# Reading a minibinder's interface with a META domain

The starting design is a 69-residue minibinder that lays its second strand alongside a strand of its target, a META domain-containing protein from Rhodoblastus, and rests its second helix on the neighbouring surface. Every structure here is a prediction, and every change in binding is a model's assessment of it, with nothing measured.

Target sequence: MRLAATMVVLALCSFCAPARADEDELAGKWLIEQIRDAGAFDADKTSFELLPNGRVATTVGCNRVIGEPDIRGDRIRFGALAATRMACPPPFDALERHYGAALEAVRRFRFDGDKLVLSDAKGEALILLRPAD

Starting binder: GGHEKTEVKVLSKKQIIEILNFFKKNGRVPSKYSPPLQKAIKILGQEFVDLPDEEEPGEVELRATQEVQ

Modelled complex:
Amino acid sequence: MRLAATMVVLALCSFCAPARADEDELAGKWLIEQIRDAGAFDADKTSFELLPNGRVATTVGCNRVIGEPDIRGDRIRFGALAATRMACPPPFDALERHYGAALEAVRRFRFDGDKLVLSDAKGEALILLRPAD
Amino acid sequence: GGHEKTEVKVLSKKQIIEILNFFKKNGRVPSKYSPPLQKAIKILGQEFVDLPDEEEPGEVELRATQEVQ
């Protein structure tokens, strides 16, 4: 996947001021530690990465998901998503369904120490992420 | 007002190829899809254009959520 090739247009055109200061807080690679209603899973097979072009590339170990979040202040919303639809063996099939539902419900983010919490509009946690180091 | 509408479209392998070819040729998404879905199709055309043959899924799911006016 040539995700790096698409980053240039949006970031390079912003020569006057940072386009999204709060987006910078989300930069880098993250592992998914918890997903609401999902059972235990291997966080090391997951990824969530905010790309330079403002899109998120993410997986929980089977299909690839790309989203273009709308980020304003502490609000984040995945209004448009594209994902592959490979048949996934258990437990990834159920994990992906829970993750997809959680992503669709995300409305806000906050930090709890070094961890990123994606939550619904009421502030209830949906997805917990930790830095990928 | 306060209602949200989610459109879900599953694209067949044939439809994916058609969209990717259209995007390669025209540099834009096909206008026949609804405006919310066009955002998701742009992701497909820009981010999935170089899918390896062995990872070709046969289908792609697009999801687009928009407030109903």
């Amino acid at each position: 996947m040539r995700l790096a090739a698409t980053m240039v247009v949006l970031a390079l055109c912003s020569f006057c001021a940072p386009a999204r200061a709060d987006e910078d807080e989300l930069a880098g690679k993250w592992l998914i530690e918890q997903i609401r209603d999902a059972g235990a899973f291997d966080a090391d097979k997951t990824s969530f990465e905010l790309l330079p072009n403002g899109r998120v590339a993410t997986t929980v170990g089977c299909n690839r998901v790309i989203g273009e979040p709308d980020i304003r202040g502490d609000r984040i919303r995945f209004g448009a998503l594209a994902a592959t639809r490979m048949a996934c063996p258990p437990p990834f099939d159920a994990l992906e369904r829970h993750y997809g539902a959680a992503l669709e419900a995300v409305r806000r983010f906050r930090f709890d120490g070094d961890k990123l919490v994606l939550s619904d509009a009421k502030g209830e946690a949906l997805i917990l992420l930790r830095p990928a180091d | 007002g306060g209602h949200e509408k989610t459109e879900v479209k599953v694209l067949s392998k044939k439809q994916i190829i058609e969209i990717l070819n259209f995007f390669k040729k025209n540099g834009r998404v096909p206008s026949k899809y609804s405006p919310p879905l066009q955002k998701a199709i742009k992701i497909l055309g820009q981010e999935f254009v170089d899918l390896p043959d062995e990872e070709e899924p046969g289908e792609v799911e697009l999801r687009a959520t928009q407030e109903v006016q």

Binder Glu59, Glu61, Arg63 and Thr65 form backbone hydrogen bonds with target Arg85, Ala83, Leu81 and Gly79, respectively, while the helix meets target Arg55 and Ile66. Each round makes one substitution in the reference, the best binder so far.

## Round 1: Val10→Leu

Val10, in the binder's first strand, lies against target Arg85. What does the longer side chain of Val10→Leu do?

Computed binding stays about level, and the reference stands. Leucine touches the same arginine, while binder Glu59 loses its salt bridge to it. The extra carbon apparently offers no net benefit.

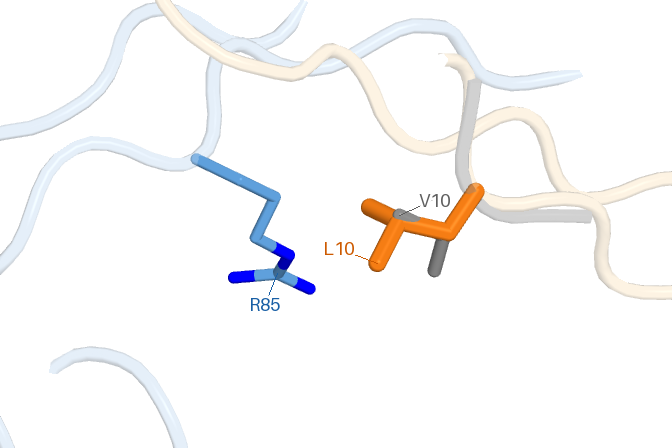
Val10→Leu beside target Arg85, with the old side chain gray, the new one orange and target residues blue. Here and below, any dashes link polar atoms that lie close in one sampled model; only those that persist from model to model count as bonds in the text.

## Round 2: Arg63→Tyr

Binder Arg63 pairs with target Leu81 through its backbone. Does changing the side chain, with Arg63→Tyr, matter?

The result is a predicted loss, and arginine stays. The variant cannot be placed reliably on the target, so no contacts explain why, but the side chain seems to matter even where the bond belongs to the backbone.

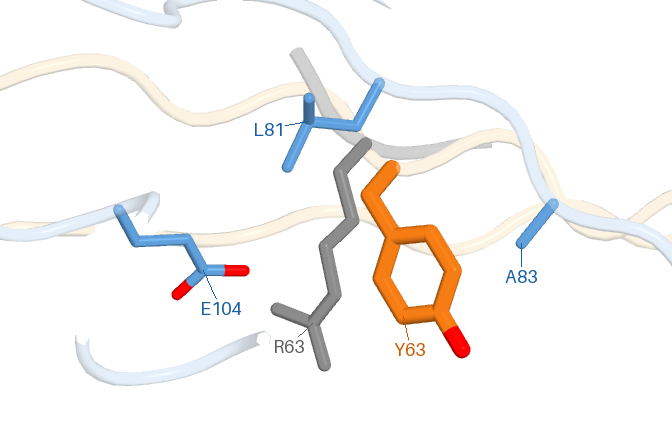
Arg63→Tyr with target Leu81, Ala83 and Glu104.

## Round 3: Glu47→Lys

In the binder's second helix, Glu47 forms a salt bridge with target Arg55, hydrogen-bonds to target Asn53 and touches target Ile66. How does the charge reversal Glu47→Lys fare?

Computed binding goes down, so glutamate remains. The new pose is uncertain, though lysine would plausibly turn an attraction to the arginine into repulsion.

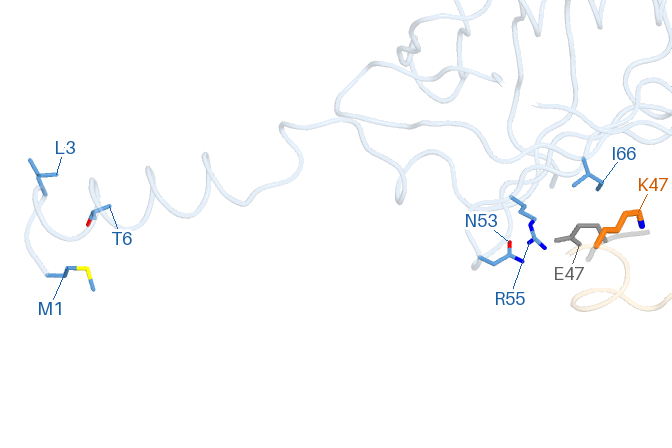
Glu47→Lys with target residues including Asn53, Arg55 and Ile66.

## Round 4: Ile43→Pro

Ile43, in the same binder helix, covers target Ile66, Gly67 and Ala80. What follows from Ile43→Pro?

A large predicted gain follows, and this variant becomes the reference. Proline touches target Arg55, Ile66 and Gly67 and makes a backbone hydrogen bond to that arginine. Binder Ala40, Glu59 and Val60 also gain packing against target Ala80, Arg85 and Ala82, respectively. Proline often disrupts helices, but here its compact ring may let both helix and strand settle closer.

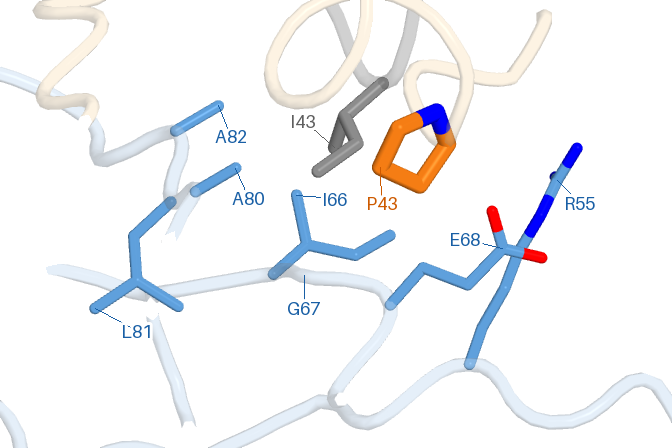
Ile43→Pro with target residues including Arg55, Ile66, Gly67 and Ala80.

## Round 5: Thr65→Phe

Binder Thr65 pairs with the backbone of target Gly79 and now hydrogen-bonds to target Glu104. What happens when Thr65→Phe puts an aromatic ring there?

The variant is expected to be a weaker binder and is set aside. Phenylalanine keeps the backbone bond and spreads over target Phe78 through Leu81 and Glu104. However, the hydrogen bond to that glutamate disappears, and binder Ala64 leaves target Ala80. The added packing probably fails to repay these losses.

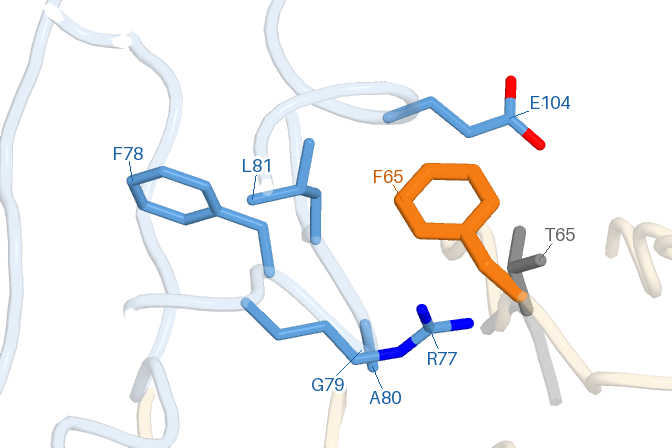
Thr65→Phe with target Arg77 through Leu81 and Glu104.

## Round 6: Arg63→Ala

Binder Arg63 still shares a backbone hydrogen bond with target Leu81. What if Arg63→Ala trims its side chain to a methyl group?

Computed binding drops sharply, and the reference is unchanged. No dependable pose emerges. Since both tyrosine and alanine fall short, arginine's charge or flexible reach may be what counts.

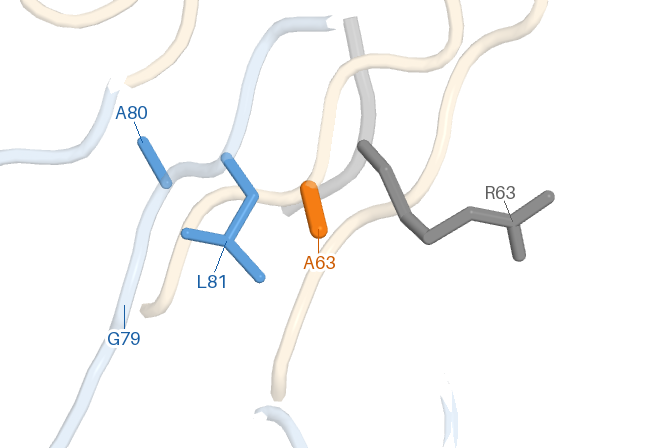
Arg63→Ala with target Gly79, Ala80 and Leu81.

## Round 7: Glu4→Met

Glu4, in the binder's first strand, forms salt bridges with target Arg77 and Arg107 but sits near the like charge of target Glu104. Which way does Glu4→Met tip the balance?

It tips toward a predicted loss, so Glu4 is retained. Methionine only grazes the arginines, and binder Ala64 loses contact with target Ala80. The glutamate's attractions seem to outweigh its repulsion.

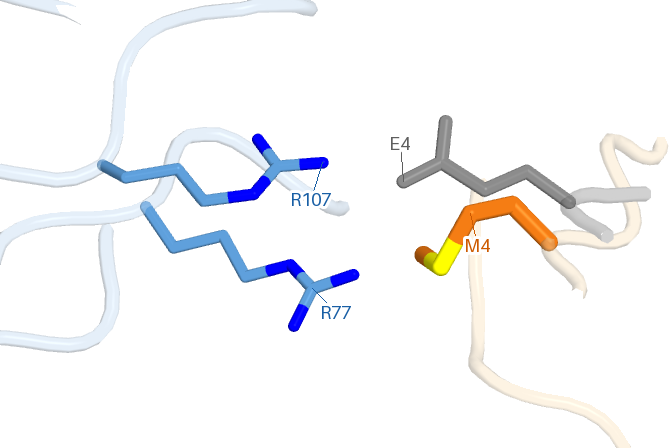
Glu4→Met with target Arg77 and Arg107.

## Round 8: Pro43→Gly

Binder Pro43 rests on target Arg55, Ile66 and Gly67. How does the smaller, more flexible residue of Pro43→Gly compare?

This is expected to be a much weaker binder, and proline stays. Glycine makes only faint contact with target Arg55, Ile66 and Glu68, the backbone hydrogen bond is gone, and binder Ala64 comes off target Ala80. Proline's advantage over isoleucine therefore probably involves its shape and rigidity as well as its size.

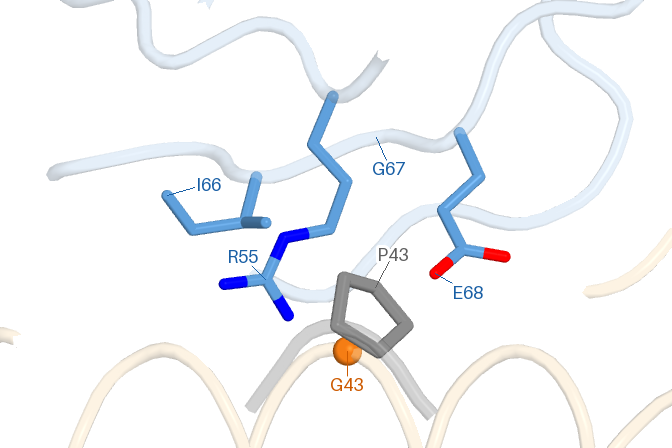
Pro43→Gly with target Arg55, Ile66, Gly67 and Glu68.

## Round 9: Glu61→Arg

Binder Glu61 pairs with the backbone of target Ala83 and forms a salt bridge with target Arg85. What does Glu61→Arg bring?

It brings a large predicted loss and is dropped. The variant's placement is unresolved, but setting one arginine against another likely replaces the salt bridge with repulsion.

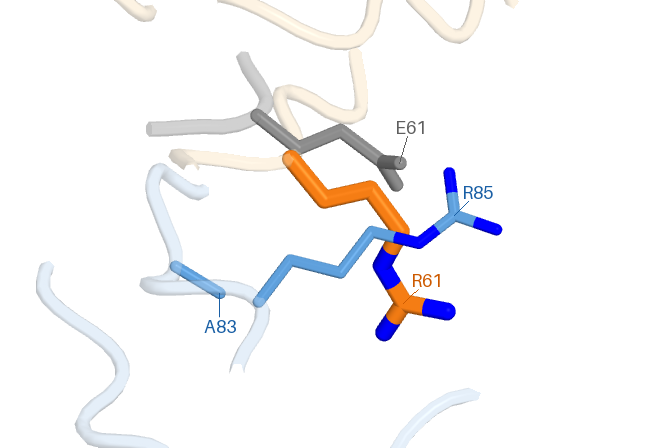
Glu61→Arg with target Ala83 and Arg85.

## Round 10: Leu20→Met

Leu20, in the binder's first helix, has no consistent contact with the target. Does Leu20→Met make a difference?

Predicted binding is essentially unchanged, as is the reference. Methionine finds no steady partner either, although binder Glu67 loses a salt bridge with target Arg77. A similar hydrophobic residue seems tolerated here.

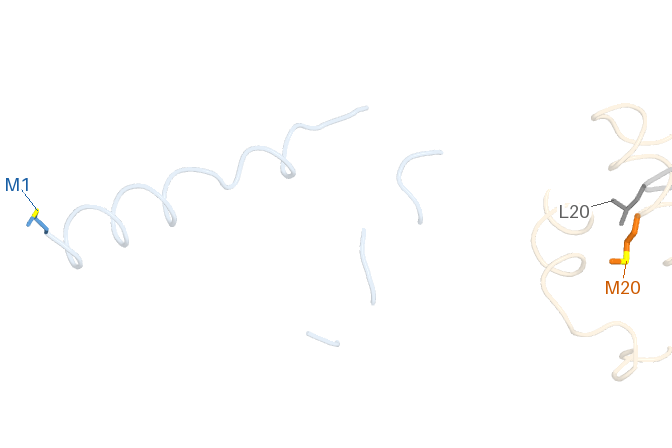
Leu20→Met with target Met1.

## Round 11: Gly45→Ala

Gly45 lies in the binder's second helix, also without a steady target contact. What comes of adding a methyl group with Gly45→Ala?

Computed binding goes up substantially, making this the new reference. Alanine itself has no lasting contact, but binder Glu47 gains a salt bridge with target Arg64, while binder Glu67 loses its bridge to target Arg77. Alanine favors helices more than glycine does, so it may steady the helix that presents Glu47.

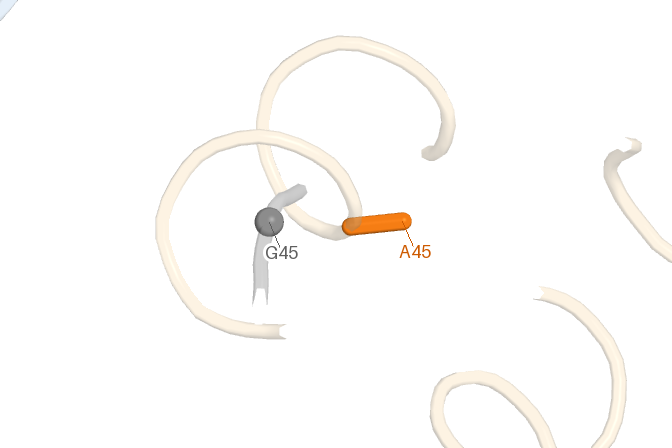
Gly45→Ala, with no target residue near enough to draw.

## Round 12: Val10→Glu

Binder Val10 still leans on target Arg85. How does Val10→Glu, with a charge opposite to the arginine's, turn out?

The predicted loss is large, and valine is kept. Without a trustworthy pose the cause is open. Glutamate might crowd the negative charges of binder Glu59 and Glu61, or remove nonpolar packing that valine and leucine both supply.

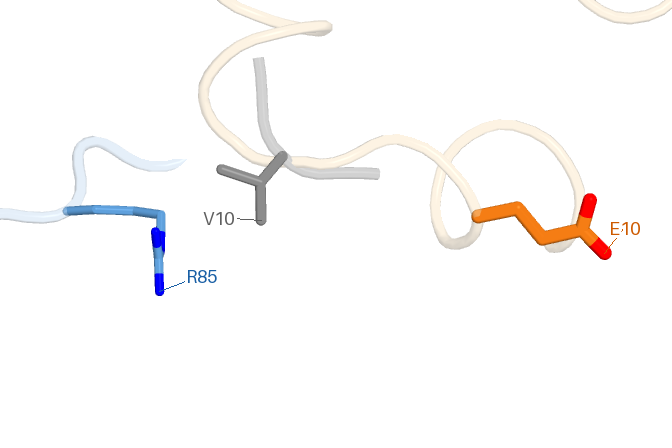
Val10→Glu near target Arg85, with the variant laid onto the reference's pose.

## Round 13: Lys39→Glu

Lys39, in the binder's second helix, touches target Ala80. What is the effect of reversing its charge with Lys39→Glu?

Computed binding falls steeply, so lysine remains. The model settles on no clear arrangement, and the old contact with alanine does not explain a preference for either charge.

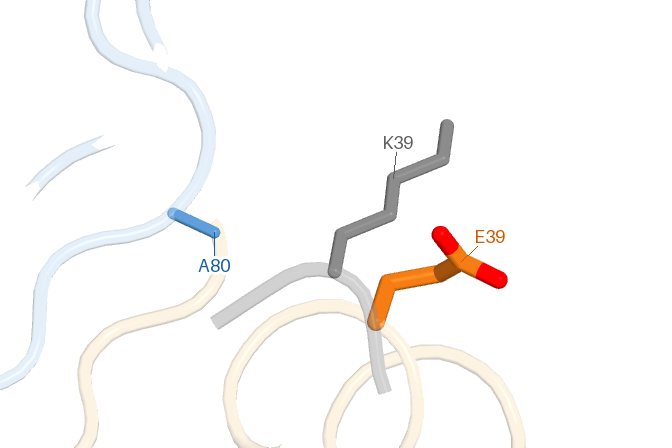
Lys39→Glu with target Ala80.

## Round 14: Pro43→Tyr

Binder Pro43 now sits against target Arg55, Gly67 and Glu68. What does the larger ring of Pro43→Tyr do there?

It yields what is expected to be a far weaker binder, with an uncertain pose, and proline again stays. Tyrosine may be too bulky for a spot where isoleucine and glycine also trail proline.

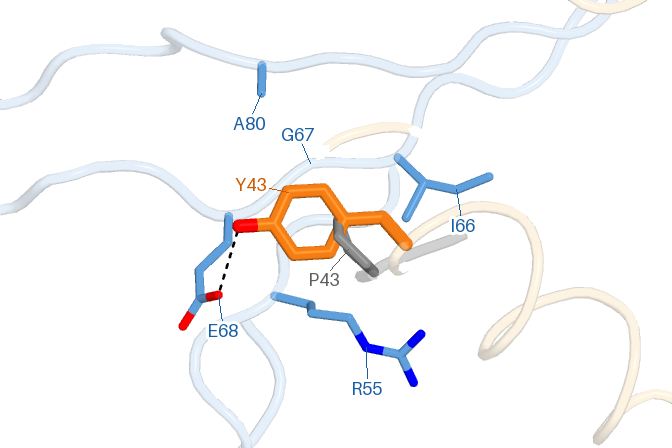
Pro43→Tyr with target Arg55, Ile66, Gly67, Glu68 and Ala80.

## Round 15: Ala40→Ile

From the binder's second helix, Ala40 meets target Ala80. How does the added hydrophobic surface of Ala40→Ile play out?

It produces a large predicted loss and is not carried forward. Isoleucine reaches target Ala80, Leu81 and Ala82, but binder Lys42 loses its salt bridge with target Glu68, and binder Pro43 leaves target Gly67. The bigger side chain probably wedges the helix out of position.

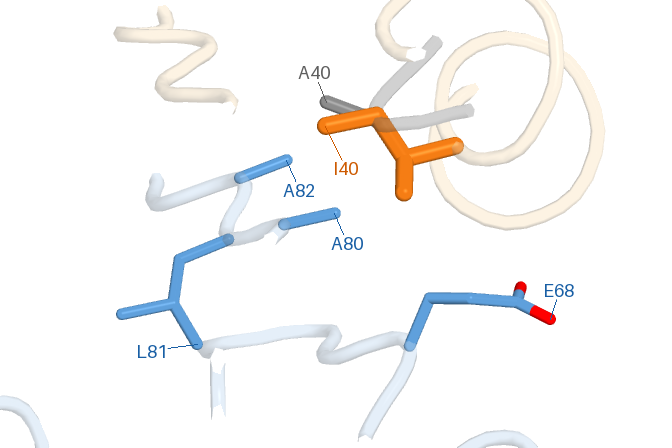
Ala40→Ile with target Glu68, Ala80, Leu81 and Ala82, with the old binder laid onto the new pose.

## Round 16: Val60→Asn

Val60, in the binder's second strand, contacts target Ala82. What happens with the similarly sized but polar residue of Val60→Asn?

Computed binding goes down a long way, and the reference holds. There is no reliable pose to inspect, but asparagine likely sacrifices both nonpolar contact and valine's preference for strands.

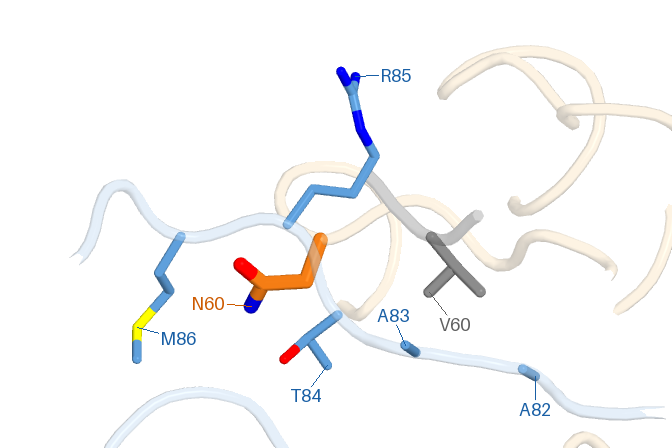
Val60→Asn with target Ala82 through Met86, with the variant laid onto the reference's pose.

## Round 17: Glu56→Val

Glu56 lies in the loop before the binder's second strand and has no regular target partner. Does Glu56→Val change anything?

The variant is expected to be a stronger binder and becomes the reference. Valine has no regular partner either, yet binder Pro57 now touches target Thr84, binder Gln46 hydrogen-bonds to target Arg55, and binder Glu47 packs against target Arg64. The effect seems indirect, perhaps through the loop's shape.

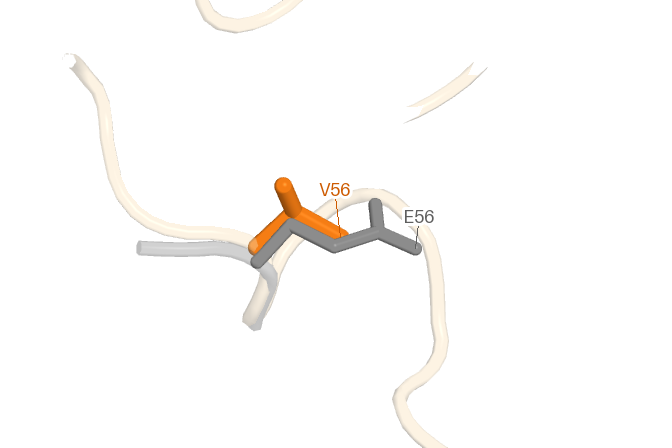
Glu56→Val, with no target residue near enough to draw.

## Round 18: Ala64→Pro

Ala64, in the binder's second strand, rests on target Ala80. How does Ala64→Pro fare?

The outcome is a predicted loss, so alanine stays. Proline only brushes target Ala80. Binder Arg63 gains packing against target Leu81, but binder Ala40 and Leu62 lose theirs against target Leu81 and Ala82, respectively, and binder Glu4 loses its bridge to target Arg77. Proline's constrained backbone probably distorts the strand.

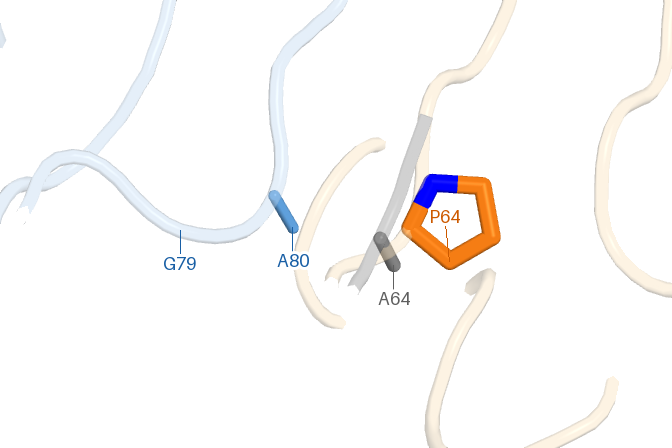
Ala64→Pro with target Gly79 and Ala80.

## What this target wants

The best design carries Ile43→Pro, Gly45→Ala and Glu56→Val, together a large predicted gain over the start.

Final binder: GGHEKTEVKVLSKKQIIEILNFFKKNGRVPSKYSPPLQKAIKPLAQEFVDLPDEEVPGEVELRATQEVQ

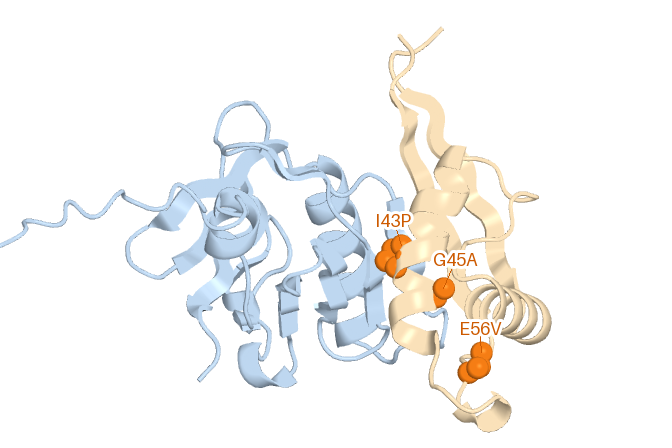
The final complex, with the target pale blue, the binder pale orange and side chains that differ from the start as orange spheres.

The predictions favor a binder strand, Glu59 through Thr65, paired with the backbone of target Gly79 through Arg85. Along it, they prefer nonpolar Val60, small Ala64 and polar Thr65, plus Arg63, which ends up in a salt bridge with target Glu104.

They also favor acidic side chains facing the target's arginines: binder Glu4 at target Arg77 and Arg107, binder Glu47 at target Arg55 and Arg64, and binder Glu59 and Glu61 at target Arg85. Binder position 10, though beside that last arginine, does better nonpolar.

In the binder's second helix, the preferred combination is Lys39, small Ala40, compact Pro43 and helix-forming Ala45. Both Ala45 and the loop's Val56 raise computed binding without steady target contacts of their own. The predictions argue against reversing interface charges, adding bulk at binder positions 40, 43 or 65, using glycine at 43 or 45, and placing proline at 64.